# A helical minibinder against an Arcobacter YdhG-like protein

A phenylalanine sits on a loop of the target, a YdhG-like domain-containing protein from an unclassified Arcobacter. Together with a tyrosine and two isoleucines it forms a hydrophobic patch, bordered by lysines and histidines. An 84-residue minibinder was modelled with its second and third helices lying across this site. All structures and binding effects described here were computed, and none was measured.

Target sequence: MQYDIDINGPYKELFLYVRELLISFEDMSEKRTSHITSFHCEGSGICYIKTHDTGLTIAMFKGAYLKDEHTLFSGLGKTIRHMYMANKKDIKKDILLEYFQNAIVYNIEKEEKKLMAKLYKKNKVSY

Starting binder sequence: MSPEIARKLESFRRRLEAGDMTEQELEAMSDELLKLIEYYYARLGRLQAEGEEENAEEIEVVKEIIDQAEMHFSAAMDQLVKLQ

Here is the predicted structure of the unmutated complex.
């Protein structure tokens, strides 16, 4: 598991710090694979985290749809955006929590739109 | 885009659209997609360093591969979470 590499490497304290922030959110679930540790809320991805030679990557699954008020995002894809940290001071705690909260709100709003669309179709068909 | 990568990306799309993968199959697909994303980001960086204008056509192909792979990866992880 990539998790075992991350908690035994040079950035283990940073990894565990960010992990603790993520699991502090109500209903946040953690999924560990051979390549990443991912976090999910409201049935959809929030981010994954992984250490490398120079620090920690926080990859926001829906980053392209989130407001990047603090100019932390990099990435070229249509959905995923990356944040990088070499130490705790690189991004303030409150800013990390804001970005994670924004991703949770995005997932909630998207799920609400799906539910409303299903209810509309159900009511229309029952005519 | 080579025929091989194009077929692979289309295979991912069809399997995700069918929506009948097991947890093990989704984990394997997500890991394969992450490997592709990492590989093509590294290739993109090399192409840009060697000559962005000279390599412009290949750079756009690589960007399209990354776009599709990331989209499929997000979808695979979403399906994986729904099985929990």
């Amino acid at each position: 598991m990539q998790y075992d590499i991350d908690i035994n490497g040079p950035y283990k304290e940073l990894f565990l710090y960010v992990r603790e922030l993520l699991i502090s959110f109500e209903d946040m679930s953690e999924k560990r694979t051979s390549h990443i540790t991912s976090f999910h809320c409201e049935g959809s991805g929030i981010c994954y985290i992984k250490t490398h030679d120079t620090g920690l990557t926080i990859a926001m699954f829906k980053g392209a749809y989130l407001k990047d008020e603090h100019t932390l995002f990099s990435g070229l894809g249509k959905t995923i955006r990356h944040m990088y940290m070499a130490n705790k001071k690189d991004i303030k705690k409150d800013i990390l929590l804001e970005y994670f909260q924004n991703a949770i709100v995005y997932n909630i709003e998207k799920e609400e739109k799906k539910l409303m669309a299903k209810l509309y179709k159900k009511n229309k068909v029952s005519y | 885009m080579s025929p091989e990568i194009a077929r692979k990306l289309e295979s991912f799309r069809r399997r995700l659209e069918a929506g009948d993968m097991t947890e093990q199959e989704l984990e394997a697909m997500s890991d394969e997609l992450l490997k592709l994303i990492e590989y093509y980001y590294a290739r993109l960086g090399r192409l840009q360093a060697e000559g962005e204008e000279e390599n412009a056509e290949e750079i756009e192909v690589v960007k399209e591969i990354i776009d599709q792979a990331e989209m499929h990866f997000s979808a695979a992880m979403d399906q994986l979470v729904k099985l929990q």

Each variant was made from the best design so far, called the parent, and compared with it.

## The hydrophobic patch and the target's K31

The first variant changed L to P at position 80, where the binder's leucine in helix 3 rested against the target's K31. It came out behind in the prediction, and no reliable bound structure was obtained. Proline lacks a backbone amide hydrogen, so it probably disturbed the helix as well as removing the leucine's contact.

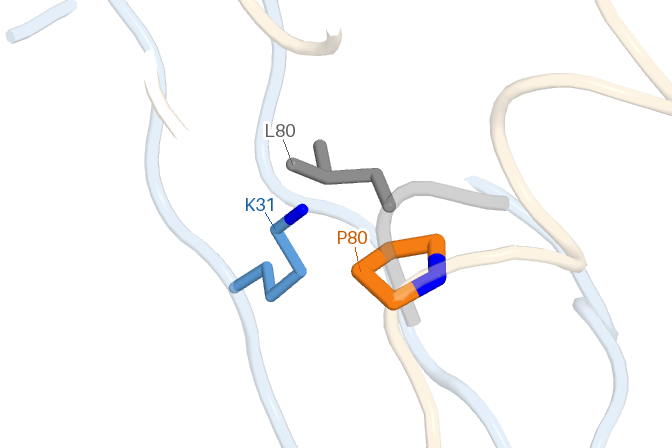
L to P at position 80 near the target's K31, with the old side chain gray, the new one orange and target residues blue. Dashes in these pictures mark polar contacts in a single prediction; the text goes by what most predictions agree on, which may be fewer bonds.

The binder's F73 lay against the target's I36, Y48, F61 and I80. Changing F to M at position 73 was predicted to impair binding, and left the binder's placement uncertain. Methionine is hydrophobic too, but its flexible chain presumably could not replace a broad, flat ring.

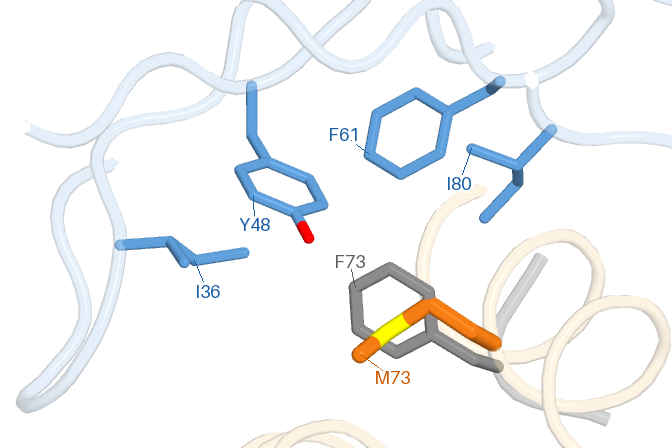
F to M at position 73, with the target's I36, Y48, F61 and I80.

The next variant combined E to Q at position 23 with K to R at position 82. The binder's E23 formed a salt bridge with the target's K31, and its K82 lay near the target's similarly charged K114. The pair came out far behind in the prediction, with no dependable model of the complex. Glutamine gave up the negative charge while arginine kept the positive one, but their effects could not be separated.

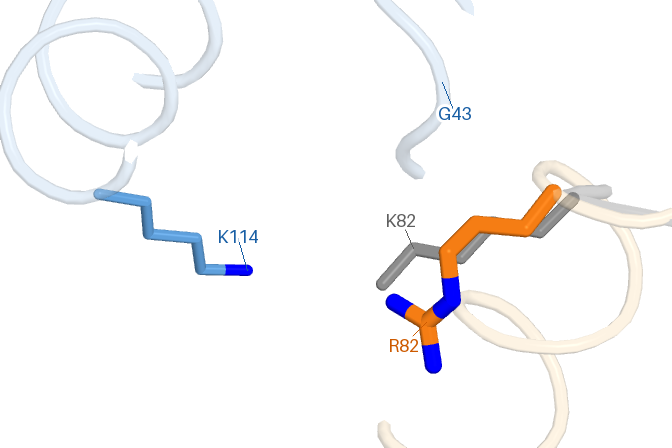
K to R at position 82, overlaid on the parent's pose, with the target's G43 and K114.

Changing F to D at position 73 again replaced the ring that met the target's I36, Y48, F61 and I80. This was predicted to impair binding greatly, and no convincing docked arrangement emerged. Aspartate is short and costly to strip of water, which likely made it an even poorer match for the patch than methionine.

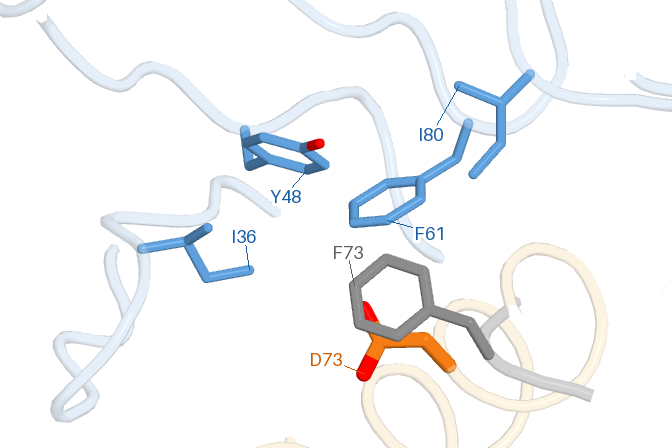
F to D at position 73 among the target's I36, Y48, F61 and I80.

M to S at position 77 came with Q to Y at position 84. The binder's methionine leaned on the target's F61, while its terminal glutamine grazed the target's K31. The variant fell far behind in the prediction and could not be placed with confidence. Serine may have left a gap beside F61, though the bulky tyrosine could also have contributed.

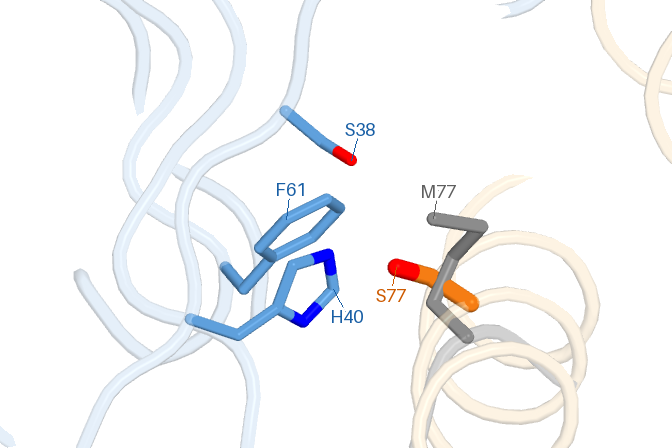
M to S at position 77, with the target's S38, H40 and F61.

## Helix 2 and the edges of the patch

Another variant paired E to F at position 23 with K to E at position 35. These binder residues had formed a salt bridge with the target's K31 and rested on its H35, respectively. Predicted binding was severely impaired, and the bound geometry was uncertain. Once more the acid facing K31 was gone, but the charge reversal at position 35 was an equally possible cause.

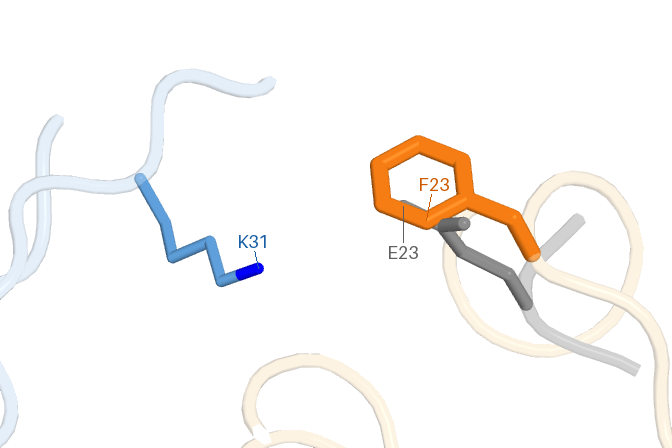
E to F at position 23 beside the target's K31.

D to L at position 31 was tried with L to I at position 34. The binder's aspartate hydrogen-bonded to the target's S34 and touched H35, and its leucine met the target's H35, I36 and Y48. This combination came out behind in the prediction. The new leucine kept H35 but could not make the hydrogen bond, and the isoleucine kept H35 and Y48 but lost I36. The binder's F73 also lost I36. These losses apparently outweighed new polar contacts from the binder's D67 and E70 to the target's K78 and G77.

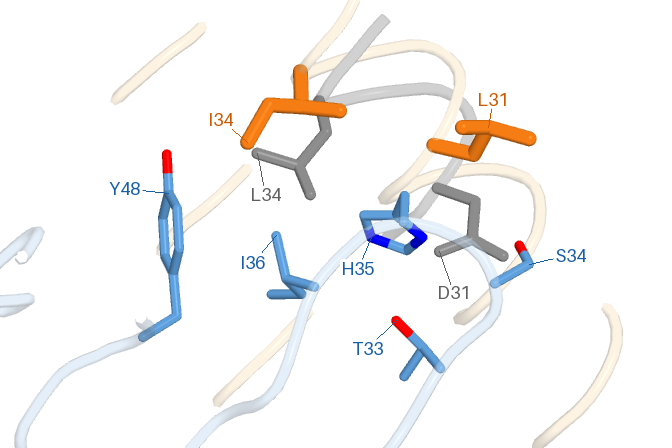
D to L at position 31 and L to I at position 34, with the target's S34, H35, I36 and Y48.

Y to H at position 41 accompanied E to T at position 70. The binder's tyrosine hydrogen-bonded to the backbone of the target's L76, and its glutamate lay against the target's I80. A large impairment of binding was predicted, without a trustworthy bound structure. Both replacements were shorter, so either may have failed to reach this target loop.

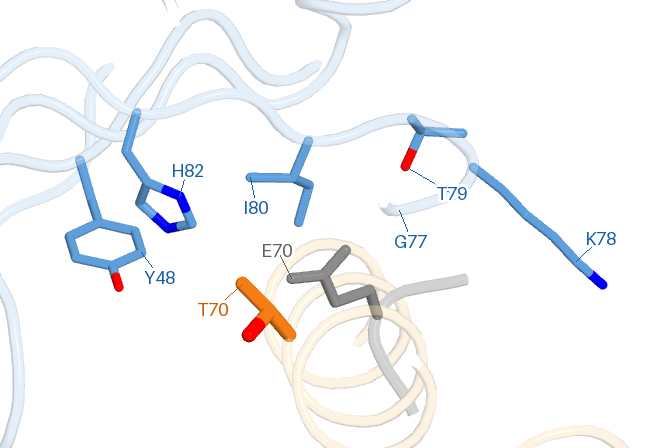
E to T at position 70, with the target's Y48, H82 and the loop from G77 to I80.

## Around the target's H40 and L76

The binder's V81 touched only the target's H40. With a change of V to F at position 81, the variant came out far ahead in the prediction and became the parent. The ring reached the target's K31, S38, H40, G45 and F61, suggesting that it filled room valine had left empty. Nearby, the binder's M77 gained contact with the target's I36, and its Q84 hydrogen-bonded to H40.

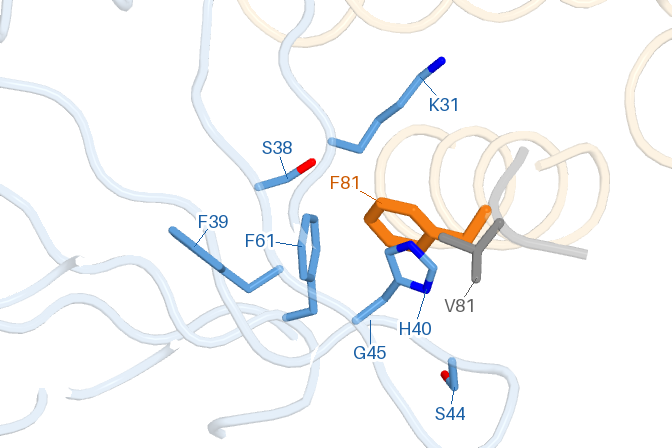
V to F at position 81, with the target's K31, S38, H40, G45 and F61.

K to L at position 35 was combined with L to V at position 44. The binder's lysine rested on the target's H35, and its leucine only brushed the target's L76. Together they were predicted to improve binding, and both were carried forward. V44 settled against L76, whereas L35 made only light contact with H35. The binder's D67 gained a hydrogen bond to the backbone of the target's K78, although its D31 and Q84 lost theirs. A closer fit at L76 or less positive charge near a lysine-rich site could each explain the gain.

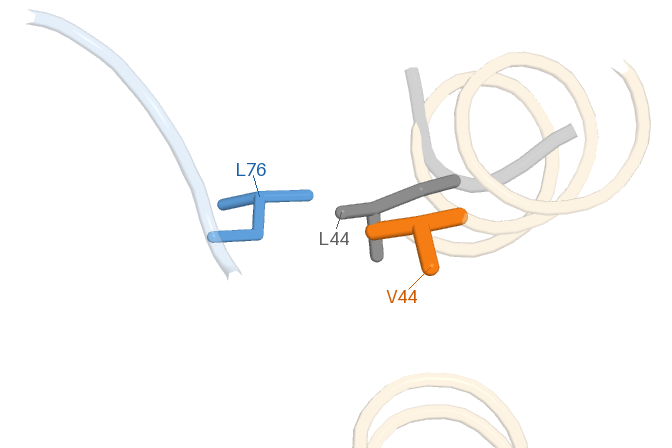
L to V at position 44 beside the target's L76.

Changing F to M at position 81 replaced the ring that contacted the target's K31, S38, H40, G45 and F61. The result came out behind in the prediction. Methionine kept K31 and H40 and reached the target's S29, but lost the others, and the salt bridge from the binder's D78 to the target's K62 disappeared. Like valine, it seemed to fill this space less well than a ring.

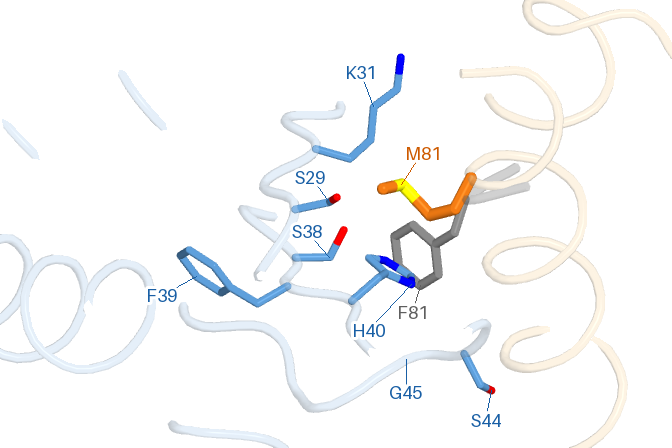
F to M at position 81, with the target's S29, K31, S38, H40 and G45.

## Opposite the target's H35 and Y48

The next changes were L to F at position 34 and Y to Q at position 40. In this parent the binder's L34 touched only the target's H35, and its Y40 had no consistent partner. The variant was predicted to improve binding and became the parent. F34 spread over the target's H35, I36, Y48 and K50, though the binder's E38 lost its salt bridge to K50. Q40 stayed clear of the target, so the larger ring was the likelier explanation, but it was not tested alone.

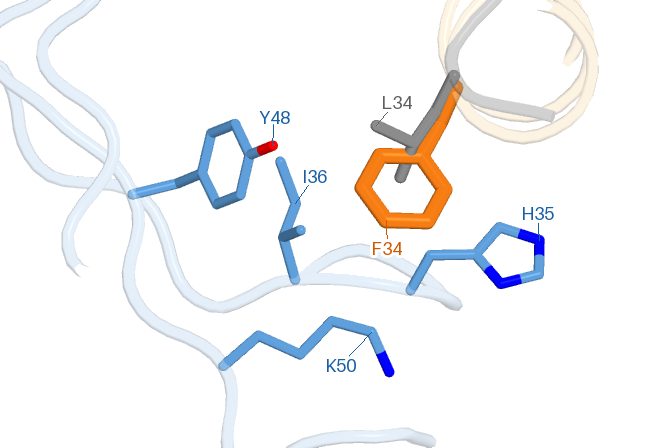
L to F at position 34, with the target's H35, I36, Y48 and K50.

L to I at position 33 altered a binder residue with no lasting target contact. It came out about level in the prediction and was not kept. Isoleucine also stayed off the target, and the contacts gained and lost elsewhere apparently balanced out.

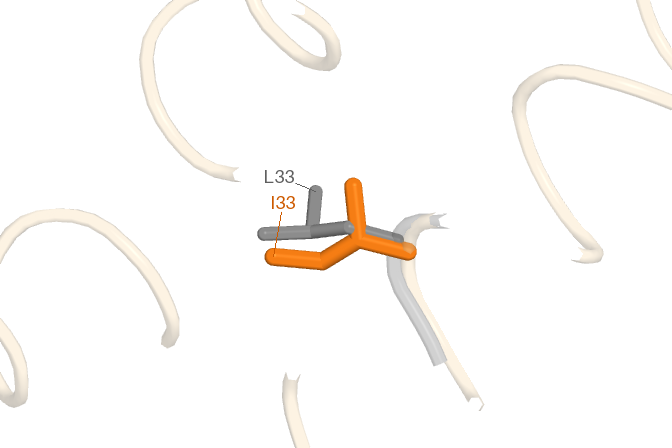
L to I at position 33, with no target residue near enough to be drawn.

## Helix 3 along the target's F61 and I80

The binder's E70 lay against the target's I80 and hydrogen-bonded to its backbone. A change of E to P at position 70 was predicted to impair binding. Proline still touched I80 but lost the hydrogen bond, while the binder's F73 lost I80 and its D78 lost the salt bridge to the target's K62. The missing polar group and strain in the helix may both have mattered.

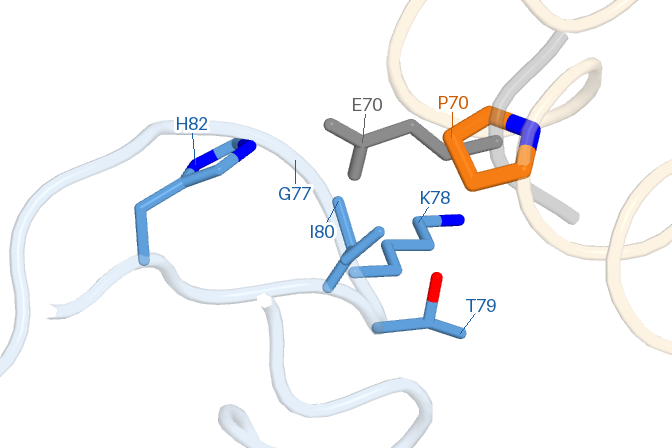
E to P at position 70, with the target's G77, K78, T79, I80 and H82.

E to A at position 23 and F to A at position 73 trimmed the binder's salt-bridge partner for the target's K31 and its ring against the target's Y48, F61 and I80. This variant came out far behind in the prediction. Neither alanine maintained a contact, and the binder's E27 also lost its salt bridge to K31. The vacated patch fitted the earlier results at position 73, although the lost charge pairs may have added to the cost.

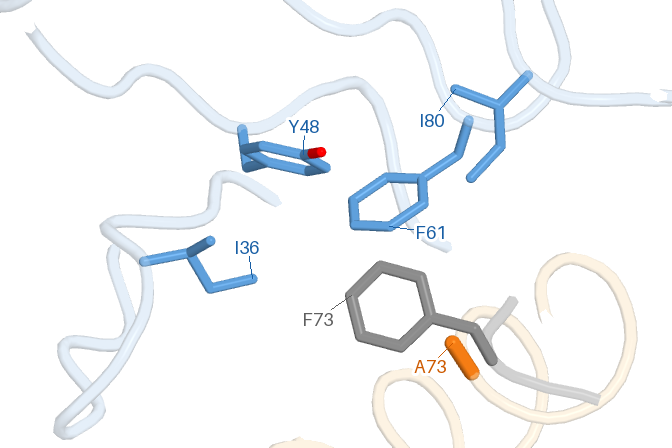
F to A at position 73, with the target's I36, Y48, F61 and I80.

The binder's S74 only skimmed the target's F61 and K62. Changing S to V at position 74 was predicted to improve binding, and this variant became the parent. Valine fitted against the target's F61, K62 and I80, and the binder's E70 gained a hydrogen bond to the backbone of the target's T79. A small branched hydrocarbon probably covered these nonpolar surfaces better than a hydroxyl had.

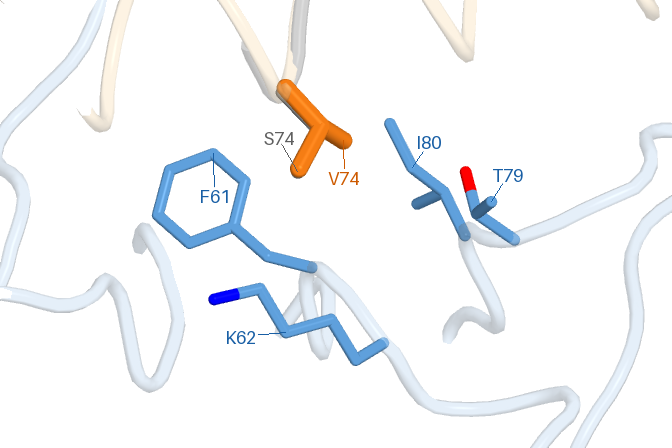
S to V at position 74, with the target's F61, K62, T79 and I80.

F to L at position 73 was joined by L to T at position 80. The binder's ring contacted the target's I36, Y48, F61 and I80, and its leucine contacted the target's K31. The prediction put this variant far behind. T80 still touched K31, but L73 merely brushed I80, and the binder's F81 lost the target's S38 and G45. Leucine appeared unable to span the patch, though threonine's share of the loss was unknown.

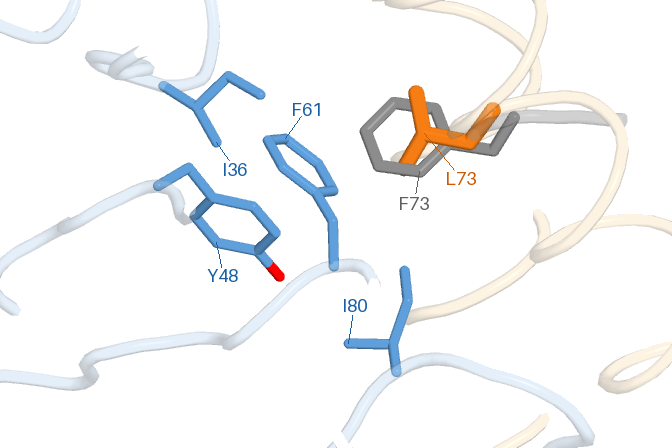
F to L at position 73, with the target's I36, Y48, F61 and I80.

## The two ends of the helix 3 contact

The binder's Q84 now hydrogen-bonded to the target's K31 and lay against both K31 and H40. Changing Q to R at position 84 came out behind in the prediction. Arginine instead hydrogen-bonded to the backbone of the target's E30, and the binder's F81 lost the target's F61. Repulsion from K31 plausibly turned the new positive side chain away.

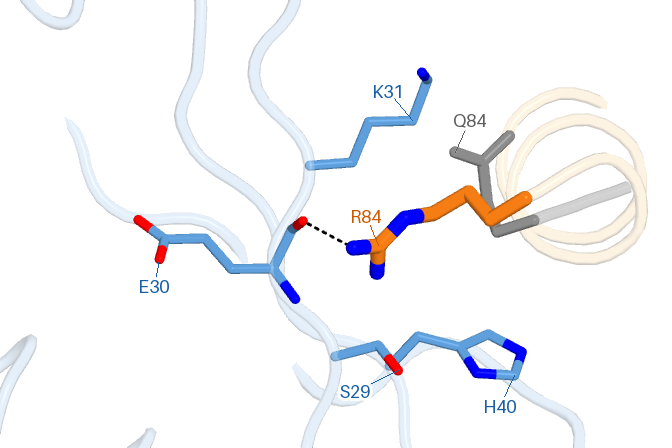
Q to R at position 84, with the target's S29, E30, K31 and H40.

M to S at position 71 shortened a binder side chain that rested on the target's K78. Predicted binding was essentially unchanged, and the parent was retained. Serine only grazed the target's T79, suggesting that the methionine's contact had contributed little.

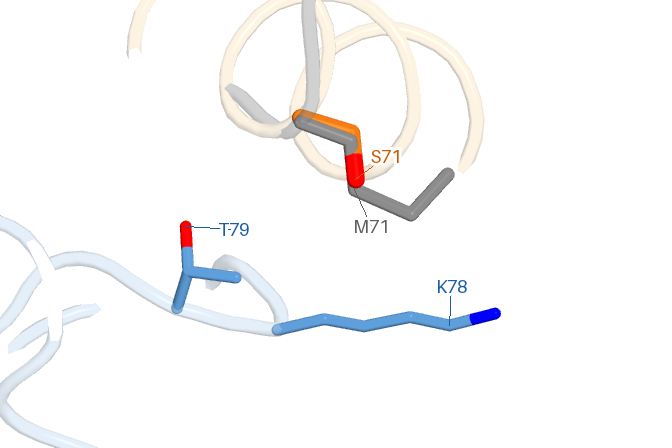
M to S at position 71, with the target's K78 and T79.

## What the target asked of a binder

The best design carried F34, L35, Q40, V44, V74 and F81 as its changes. It came out far ahead of the start in the prediction, with a confidently modelled interface.

Final binder sequence: MSPEIARKLESFRRRLEAGDMTEQELEAMSDELFLLIEYQYARVGRLQAEGEEENAEEIEVVKEIIDQAEMHFVAAMDQLFKLQ

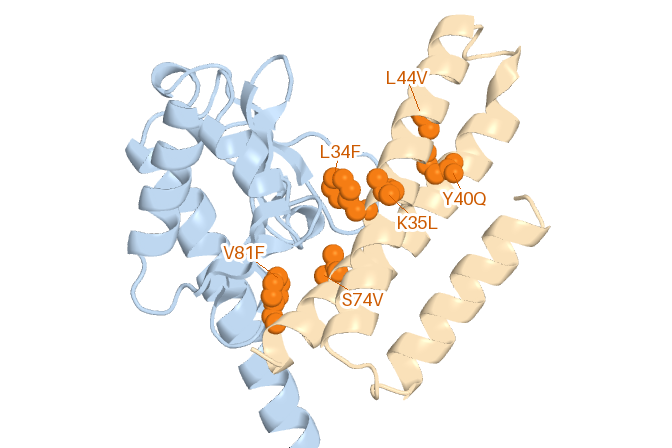
The final complex, with the target pale blue, the binder pale orange and the side chains that differ from the start as orange spheres.

The predictions favored aromatic rings at binder position 73, over the target's I36, Y48, F61 and I80, and at position 81, between its K31, H40 and F61. They also favored valine over serine at binder position 74. Support for the binder's F34, L35 and V44, and for keeping its M77, came only from paired changes.

Around this hydrophobic center, the favored designs kept polar partners for the target's lysines and loop backbone. The binder's E23, E27 and Q84 faced the target's K31, its D78 faced K62, and its Y41, D67 and E70 hydrogen-bonded to the target loop from L76 to I80. Binder positions 33 and 71 tolerated the replacements tried.

The predictions disfavored giving up the ring at binder position 73 or 81, placing proline at 70 or 80 in helix 3, and setting arginine at 84 beside the target's K31. Removing the binder's E23 also looked risky, though it was never tried alone.